# Side-chain substitutions in a minibinder against LSm5

The target was the eukaryotic U6 snRNA-associated Sm-like protein LSm5.

Target sequence: MAQSTVSNQSTLLPLELVDKCIGSRIHIIMKNDKEIVGTLLGFDDFVNMLLEDVTEYENTPEGRRITKLDQILLNGNNITMLVPGGDLPEAS

Starting binder sequence: SNYIFDFLEGGKTLIFPAEKVSLKKARELYRNMENGNVSEEDIRLIKEGLKENFRHLPEYEGYSEEEIDRLAEEALKELLEEIERAAQ

Structure prediction before any mutation:
């Protein structure tokens, strides 16, 4: 397949930069306004991400909901922002 | 260096060096893009984010700054049209 010659390839994430974040805390902002902080264990070419020691933040009309998760797999289609080294106020 | 990565609809990505664009500013830009209410400053930041992404893609290794600028300008025009459509 000549996928590397398709112009849509120019819109892909520069994976070399994300690779440097493996093993580090990363702050992820989702399309549904959920935010995730966790240690990046790995990712694939579609930016599906495996994280551990995860804290999930959700803003609701009743306030911010905080959920702790051991390990999650995030679908890359749901991610809007990646912020390496991002801390959340609850991580003091 | 830390970078903020902003994945946009249509497959485009913006990259901001964290020392130049704060997370607060990046969130504000994202909100403005969703609302279709981008300022001249927002447009400048979007173009800079597109240029930074192109600089890190293997397909564009060795391109001059002028070539990167032209690529980013073309991508910006497409993106502004997409932002306007998504806001309606």
């Amino acid at each position: 397949m000549a996928q590397s010659t398709v112009s849509n390839q120019s819109t892909l994430l520069p994976l070399e930069l994300v690779d440097k974040c493996i093993g580090s805390r990363i702050h992820i902002i989702m399309k549904n306004d959920k935010e995730i902080v966790g240690t990046l264990l790995g990712f694939d070419d579609f930016v599906n991400m495996l994280l551990e020691d995860v804290t999930e933040y959700e803003n609701t009309p009743e306030g911010r909901r905080i959920t702790k998760l051991d390990q999650i797999l995030l679908n890359g289609n749901n991610i809007t922002m990646l912020v390496p080294g991002g801390d959340l106020p609850e991580a003091s | 260096s830390n970078y903020i990565f902003d994945f946009l609809e249509g497959g485009k990505t913006l990259i901001f060096p964290a020392e130049k664009v704060s997370l607060k500013k990046a969130r504000e830009l994202y909100r403005n893009m969703e609302n279709g209410n981008v300022s001249e400053e927002d447009i400048r930041l979007i173009k800079e984010g597109l240029k930074e992404n192109f600089r890190h893609l293997p397909e564009y290794e060795g391109y001059s700054e002028e070539e990167i600028d032209r690529l980013a300008e073309e991508a910006l025009k497409e993106l502004l049209e997409e932002i306007e459509r998504a806001a309606q």

All structures and binding effects described here came from computation, not from measurement.

## Design 1

With isoleucine 4 changed to phenylalanine and threonine 13 to isoleucine, predicted binding strength shrank relative to the starting binder, which served as the reference. Binder Phe4 still lay against target Val83, and binder Ile13 made fuller contact with target Leu13. At target Met81, however, binder Arg27 replaced Tyr30, an exchange that may have cost useful aromatic packing.

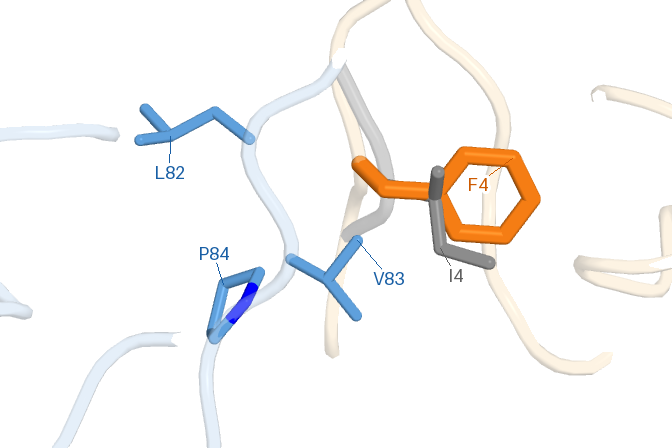
Isoleucine 4 to phenylalanine, with the old side chain gray, the new one orange, and target Leu82, Val83 and Pro84 blue. Only one of the repeated predictions is pictured each time, with dashes for its possible hydrogen bonds; only those that persist from model to model count as bonds in the text.

## Design 2

As a result of changing glycine 11 to tyrosine and glutamate 59 to valine, predicted affinity decreased sharply. Binder Gly11 had grazed target Thr11 and Leu12, while binder Glu59 had no stable partner. The variant could not be placed reliably, perhaps because position 11 needed glycine's small size or backbone freedom.

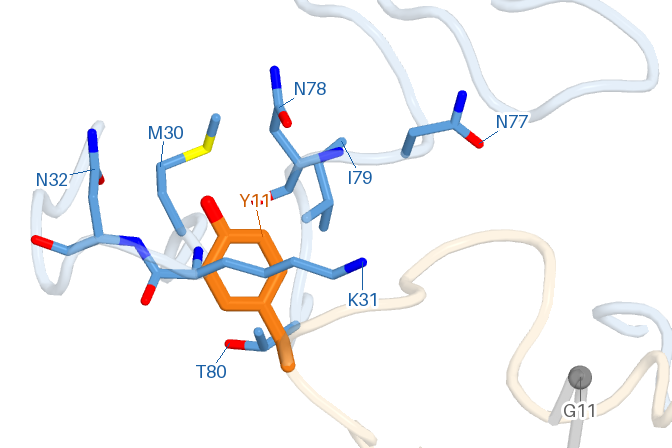
Glycine 11 to tyrosine, overlaid on the reference pose, with target Lys31, Asn78 and Thr80.

## Design 3

Once threonine 13 became phenylalanine and leucine 57 serine, the design was a weaker binder in the model. Binder Phe13 reached target Pro14, but the small, polar serine gave up leucine's hold on target Leu12 and Pro14. The binder also shifted, parting its Tyr3 from target Leu17 and its Glu9 from target Lys31. New contacts with target Ile29 and Met81 apparently did not compensate.

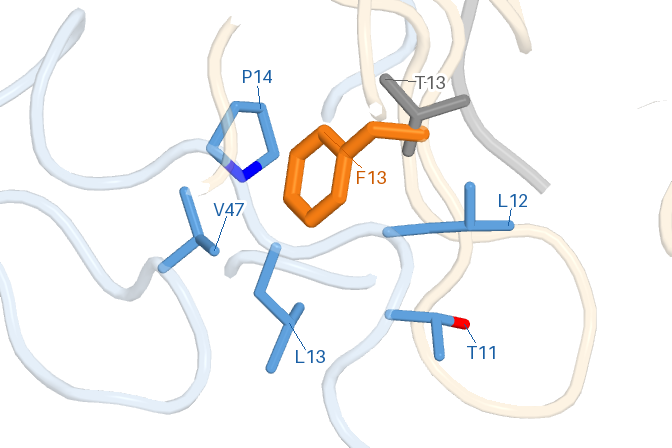
Threonine 13 to phenylalanine, with target Leu12, Leu13 and Pro14.

## Design 4

Predicted binding after changing tyrosine 3 to phenylalanine and leucine 57 to lysine was reduced. In the reference, binder Tyr3 had rested on target Leu17, and binder Leu57 on target Leu12 and Pro14. No dependable pose emerged, although a charged lysine plausibly suited that nonpolar patch poorly.

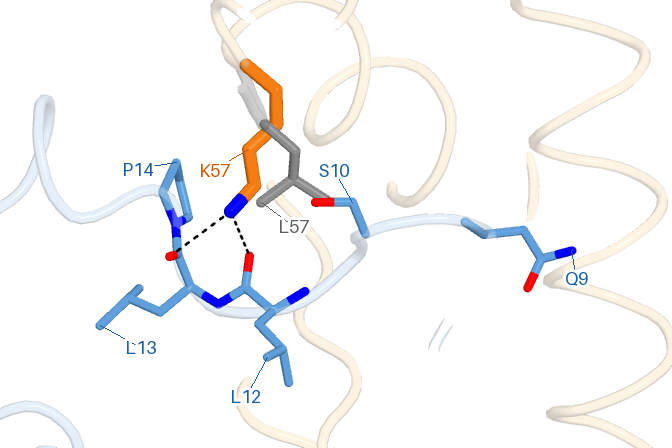
Leucine 57 to lysine, with target Leu12, Leu13 and Pro14.

## Design 5

The design with glycine 11 changed to leucine and arginine 27 to histidine was severely impaired in modelled binding. Its placement was uncertain. Arg27, on the binder's first helix, had formed a salt bridge with target Glu35, which a shorter, mostly neutral histidine would be unlikely to preserve.

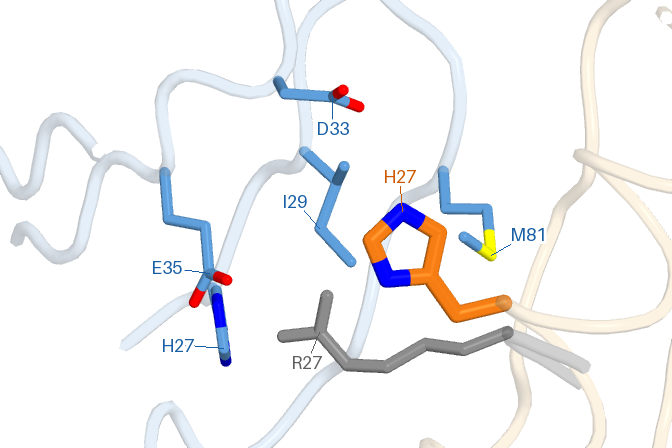
Arginine 27 to histidine, with target Ile29, Glu35 and Met81.

## Design 6

With isoleucine 4 changed to tyrosine and lysine 12 to glutamine, the binder was expected to bind far less avidly. Binder Ile4 had sat against target Val83, and binder Lys12 had only brushed target Thr11. No reliable pose explained the loss, but both aromatic replacements at position 4 had now accompanied a decline.

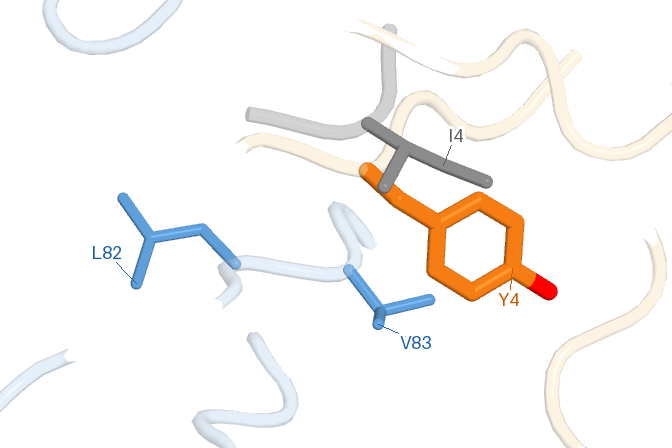
Isoleucine 4 to tyrosine, with target Leu82 and Val83.

## Design 7

For the variant changing glycine 11 to isoleucine and arginine 27 to valine, computed binding strength shrank greatly. The complex was poorly defined. As in design 5, bulk replaced the binder's glycine while target Glu35 was deprived of its charged partner, so the two effects could not be separated.

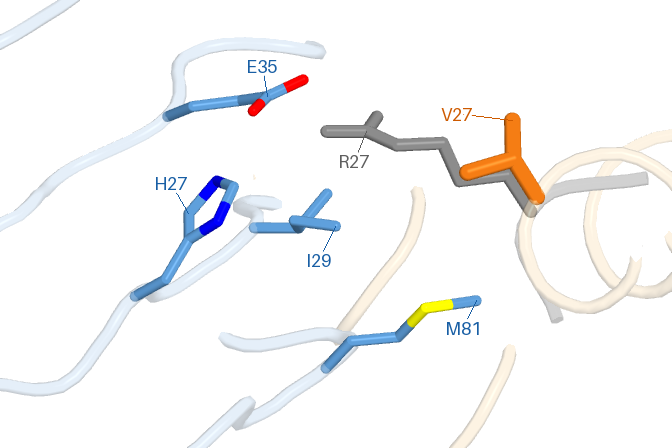
Arginine 27 to valine, overlaid on the reference pose, with target Ile29, Glu35 and Met81.

## Design 8

As a result of changing isoleucine 15 to tryptophan and leucine 57 to glutamate, predicted affinity decreased steeply. Both original side chains had leaned on target Pro14. A large indole may have crowded this site, and a carboxylate would be costly to bury there, but no trustworthy pose was available to show either effect.

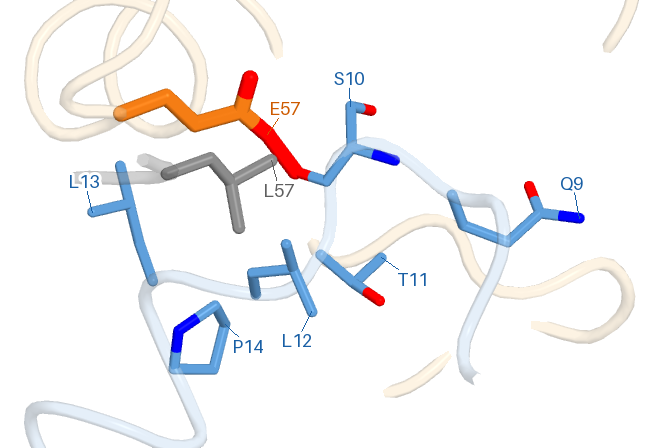
Leucine 57 to glutamate, with target Leu12, Leu13 and Pro14.

## Design 9

Once phenylalanine 5 became tyrosine and leucine 23 isoleucine, the design was predicted to be a much weaker binder. Binder Phe5 had nestled among target Leu13, Leu17, Val18, Leu82 and Pro84, and binder Leu23 had met target Val83. The variant's position was unresolved; an added hydroxyl in such hydrophobic surroundings was one plausible cause.

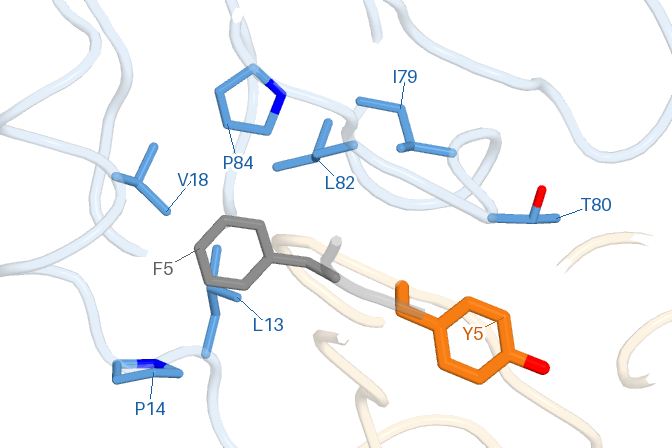
Phenylalanine 5 to tyrosine, overlaid on the reference pose, with target Leu13, Val18 and Leu82.

## Design 10

Modelled binding after changing tyrosine 3 to glutamine and phenylalanine 54 to tyrosine was greatly reduced. Glutamine removed the ring that had covered target Leu17. Binder Phe54 had scarcely reached target Ser10, so its replacement may have acted through the binder's own fold. Without a settled pose, both explanations remained conjecture.

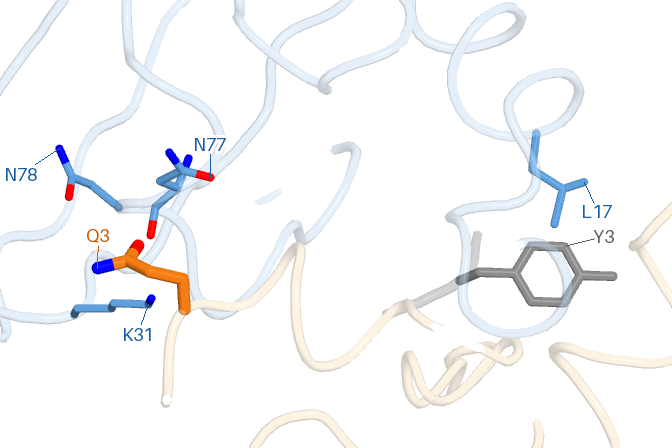
Tyrosine 3 to glutamine, overlaid on the reference pose, with target Leu17, Lys31, Asn77 and Asn78.

## Design 11

In predicted binding, the variant changing arginine 27 to phenylalanine and phenylalanine 54 to tryptophan was badly impaired. It had no well-defined placement, and phenylalanine could not form a salt bridge with target Glu35. Every replacement of binder Arg27 had accompanied a large loss, though never as a lone substitution.

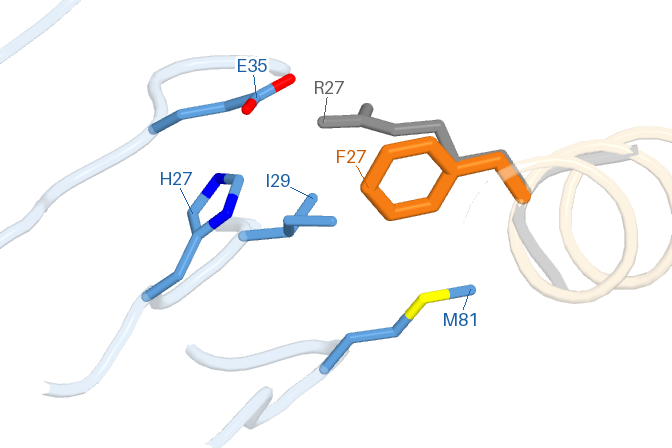
Arginine 27 to phenylalanine, overlaid on the reference pose, with target Ile29, Glu35 and Met81.

## Design 12

With lysine 12 changed to arginine and isoleucine 15 to valine, the binder was expected to bind far more avidly, and it became the reference. Binder Arg12 skimmed target Leu12, and the smaller Val15 only lightly touched target Pro14 and Leu17. Binder Thr13 now settled against that proline, while binder Phe5 lost target Pro84. Trimming position 15 may have let the binder's second strand seat differently, but these modest changes did not readily explain so large a gain.

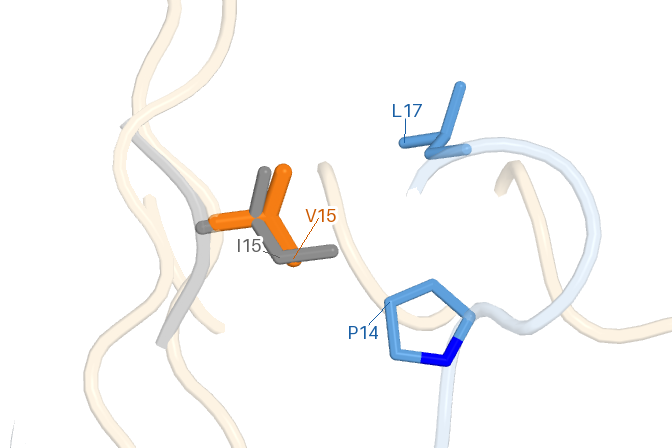
Isoleucine 15 to valine, with target Pro14 and Leu17.

## Design 13

For the variant changing aspartate 6 to lysine and arginine 12 to tyrosine, predicted binding strength shrank far below that of the new reference. Binder Lys6 kept target Met81 and hydrogen-bonded to target Thr80, and binder Tyr12 packed against target Leu12. Binder Ile4 and Phe7 also gained contacts, but binder Thr13 left target Pro14. Added contacts were thus a poor guide to the outcome.

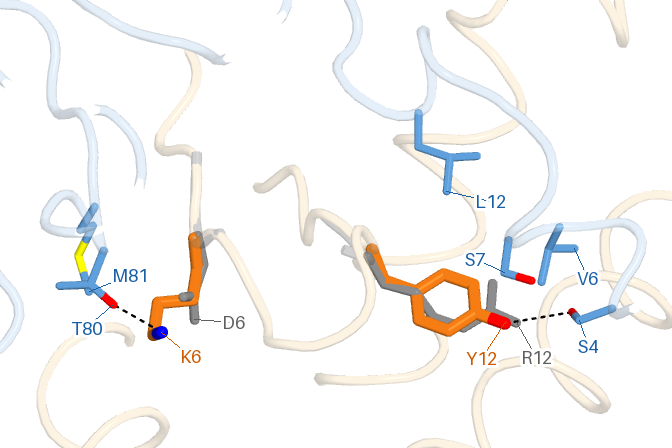
Aspartate 6 to lysine and arginine 12 to tyrosine, with target Leu12, Thr80 and Met81.

## Design 14

As a result of changing aspartate 6 to valine and lysine 25 to arginine, predicted affinity increased, and both substitutions were carried forward. Binder Val6 stayed against target Met81, binder Phe7 gained packing with target Thr80, and position 25 still lacked a stable target contact. Valine, being nonpolar and well suited to strands, probably matched the methionine better than either charged residue had.

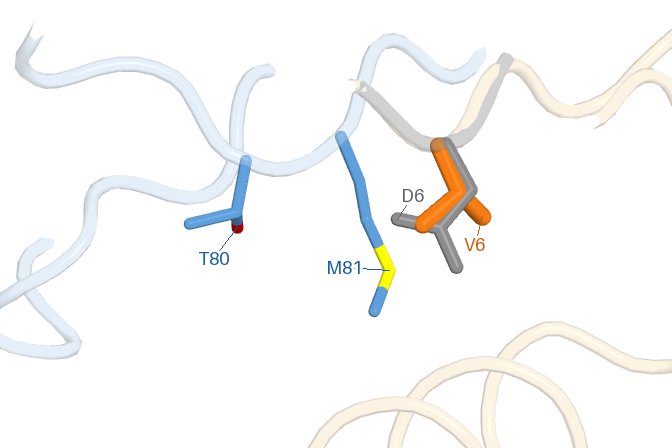
Aspartate 6 to valine, with target Thr80 and Met81.

## Design 15

Once phenylalanine 7 became tyrosine and leucine 57 isoleucine, the design was a much weaker binder in the model. Binder Tyr7 retained the ring's contacts with target Leu13, Val47, Ile79, Thr80 and Leu82, while binder Ile57 kept target Leu12 and Pro14 and traded Thr11 for Leu13. These similar contacts explained little, though burying a hydroxyl in a largely nonpolar pocket could have been costly.

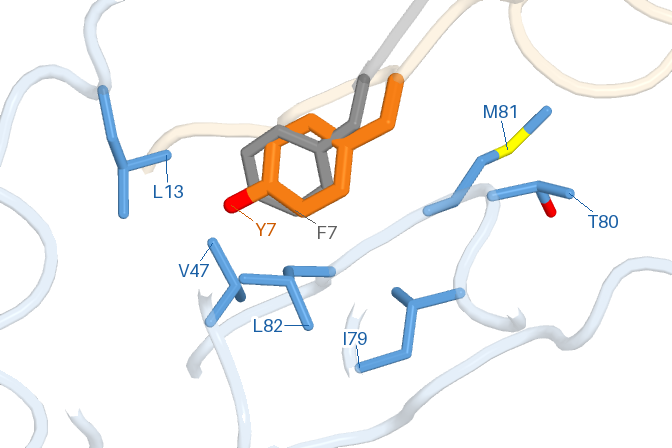
Phenylalanine 7 to tyrosine, with target Leu13, Val47, Ile79 and Leu82.

## Design 16

Predicted binding after changing lysine 24 to serine and alanine 26 to leucine was improved, and both substitutions were kept. Binder Leu26 packed against target Met81, which alanine had hardly reached, whereas position 24 made no lasting contact in either form. Binder Leu23 gained target Ile29, as binder Arg27 withdrew from target Ile29 and Met81. Better nonpolar coverage of the methionine was a likely contributor.

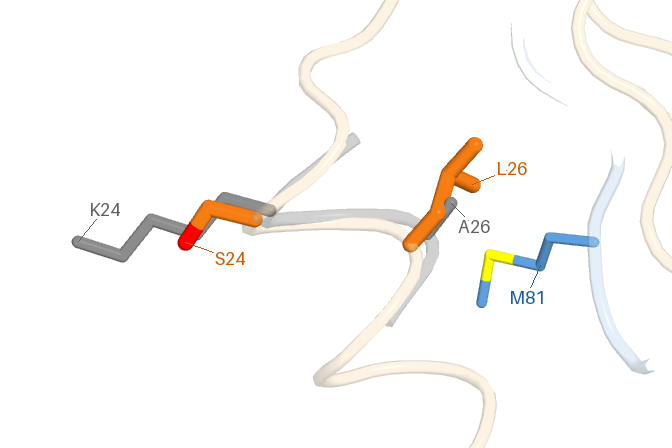
Alanine 26 to leucine and lysine 24 to serine, with target Met81.

## What the predictions favored

Design 16 was the best overall, with far better predicted binding than the start. It had acquired Val6, Arg12, Val15, Ser24, Arg25 and Leu26.

Final binder sequence: SNYIFVFLEGGRTLVFPAEKVSLSRLRELYRNMENGNVSEEDIRLIKEGLKENFRHLPEYEGYSEEEIDRLAEEALKELLEEIERAAQ

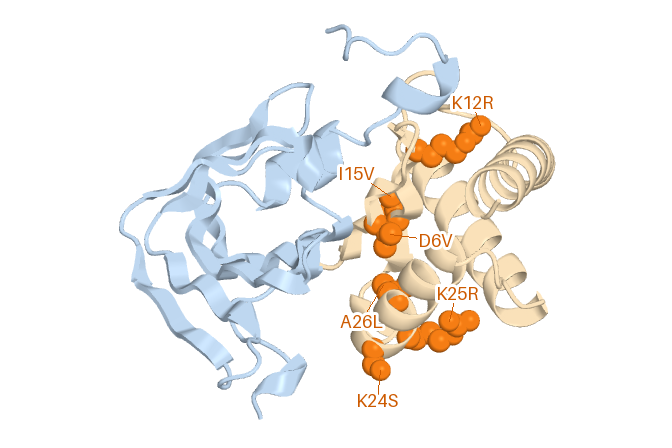
The final complex, with the target pale blue, the binder pale orange and the side chains that differ from the start as orange spheres.

The predictions favored a binder strand paired with the target's, with backbone hydrogen bonds from binder Phe5 and Phe7 to target Leu82 and Thr80, respectively, and both rings among hydrophobic side chains. Alongside them, binder Tyr3 covered target Leu17, and the aliphatic Ile4 met target Val83. Binder Val6, Leu26 and Tyr30 gave target Met81 largely nonpolar surroundings. Target Pro14 was held by binder Thr13 and Leu57, with a compact valine nearby at position 15. Binder Glu9 and Arg27 supplied complementary charges for target Lys31 and Glu35.

The predictions disfavored designs with hydroxyls on the binder's rings at 5 or 7, aromatics at 4, bulk at 11 or 15, polar residues at 57, or no arginine at 27. Because every substitution came in a pair, these preferences for single positions remained inferences.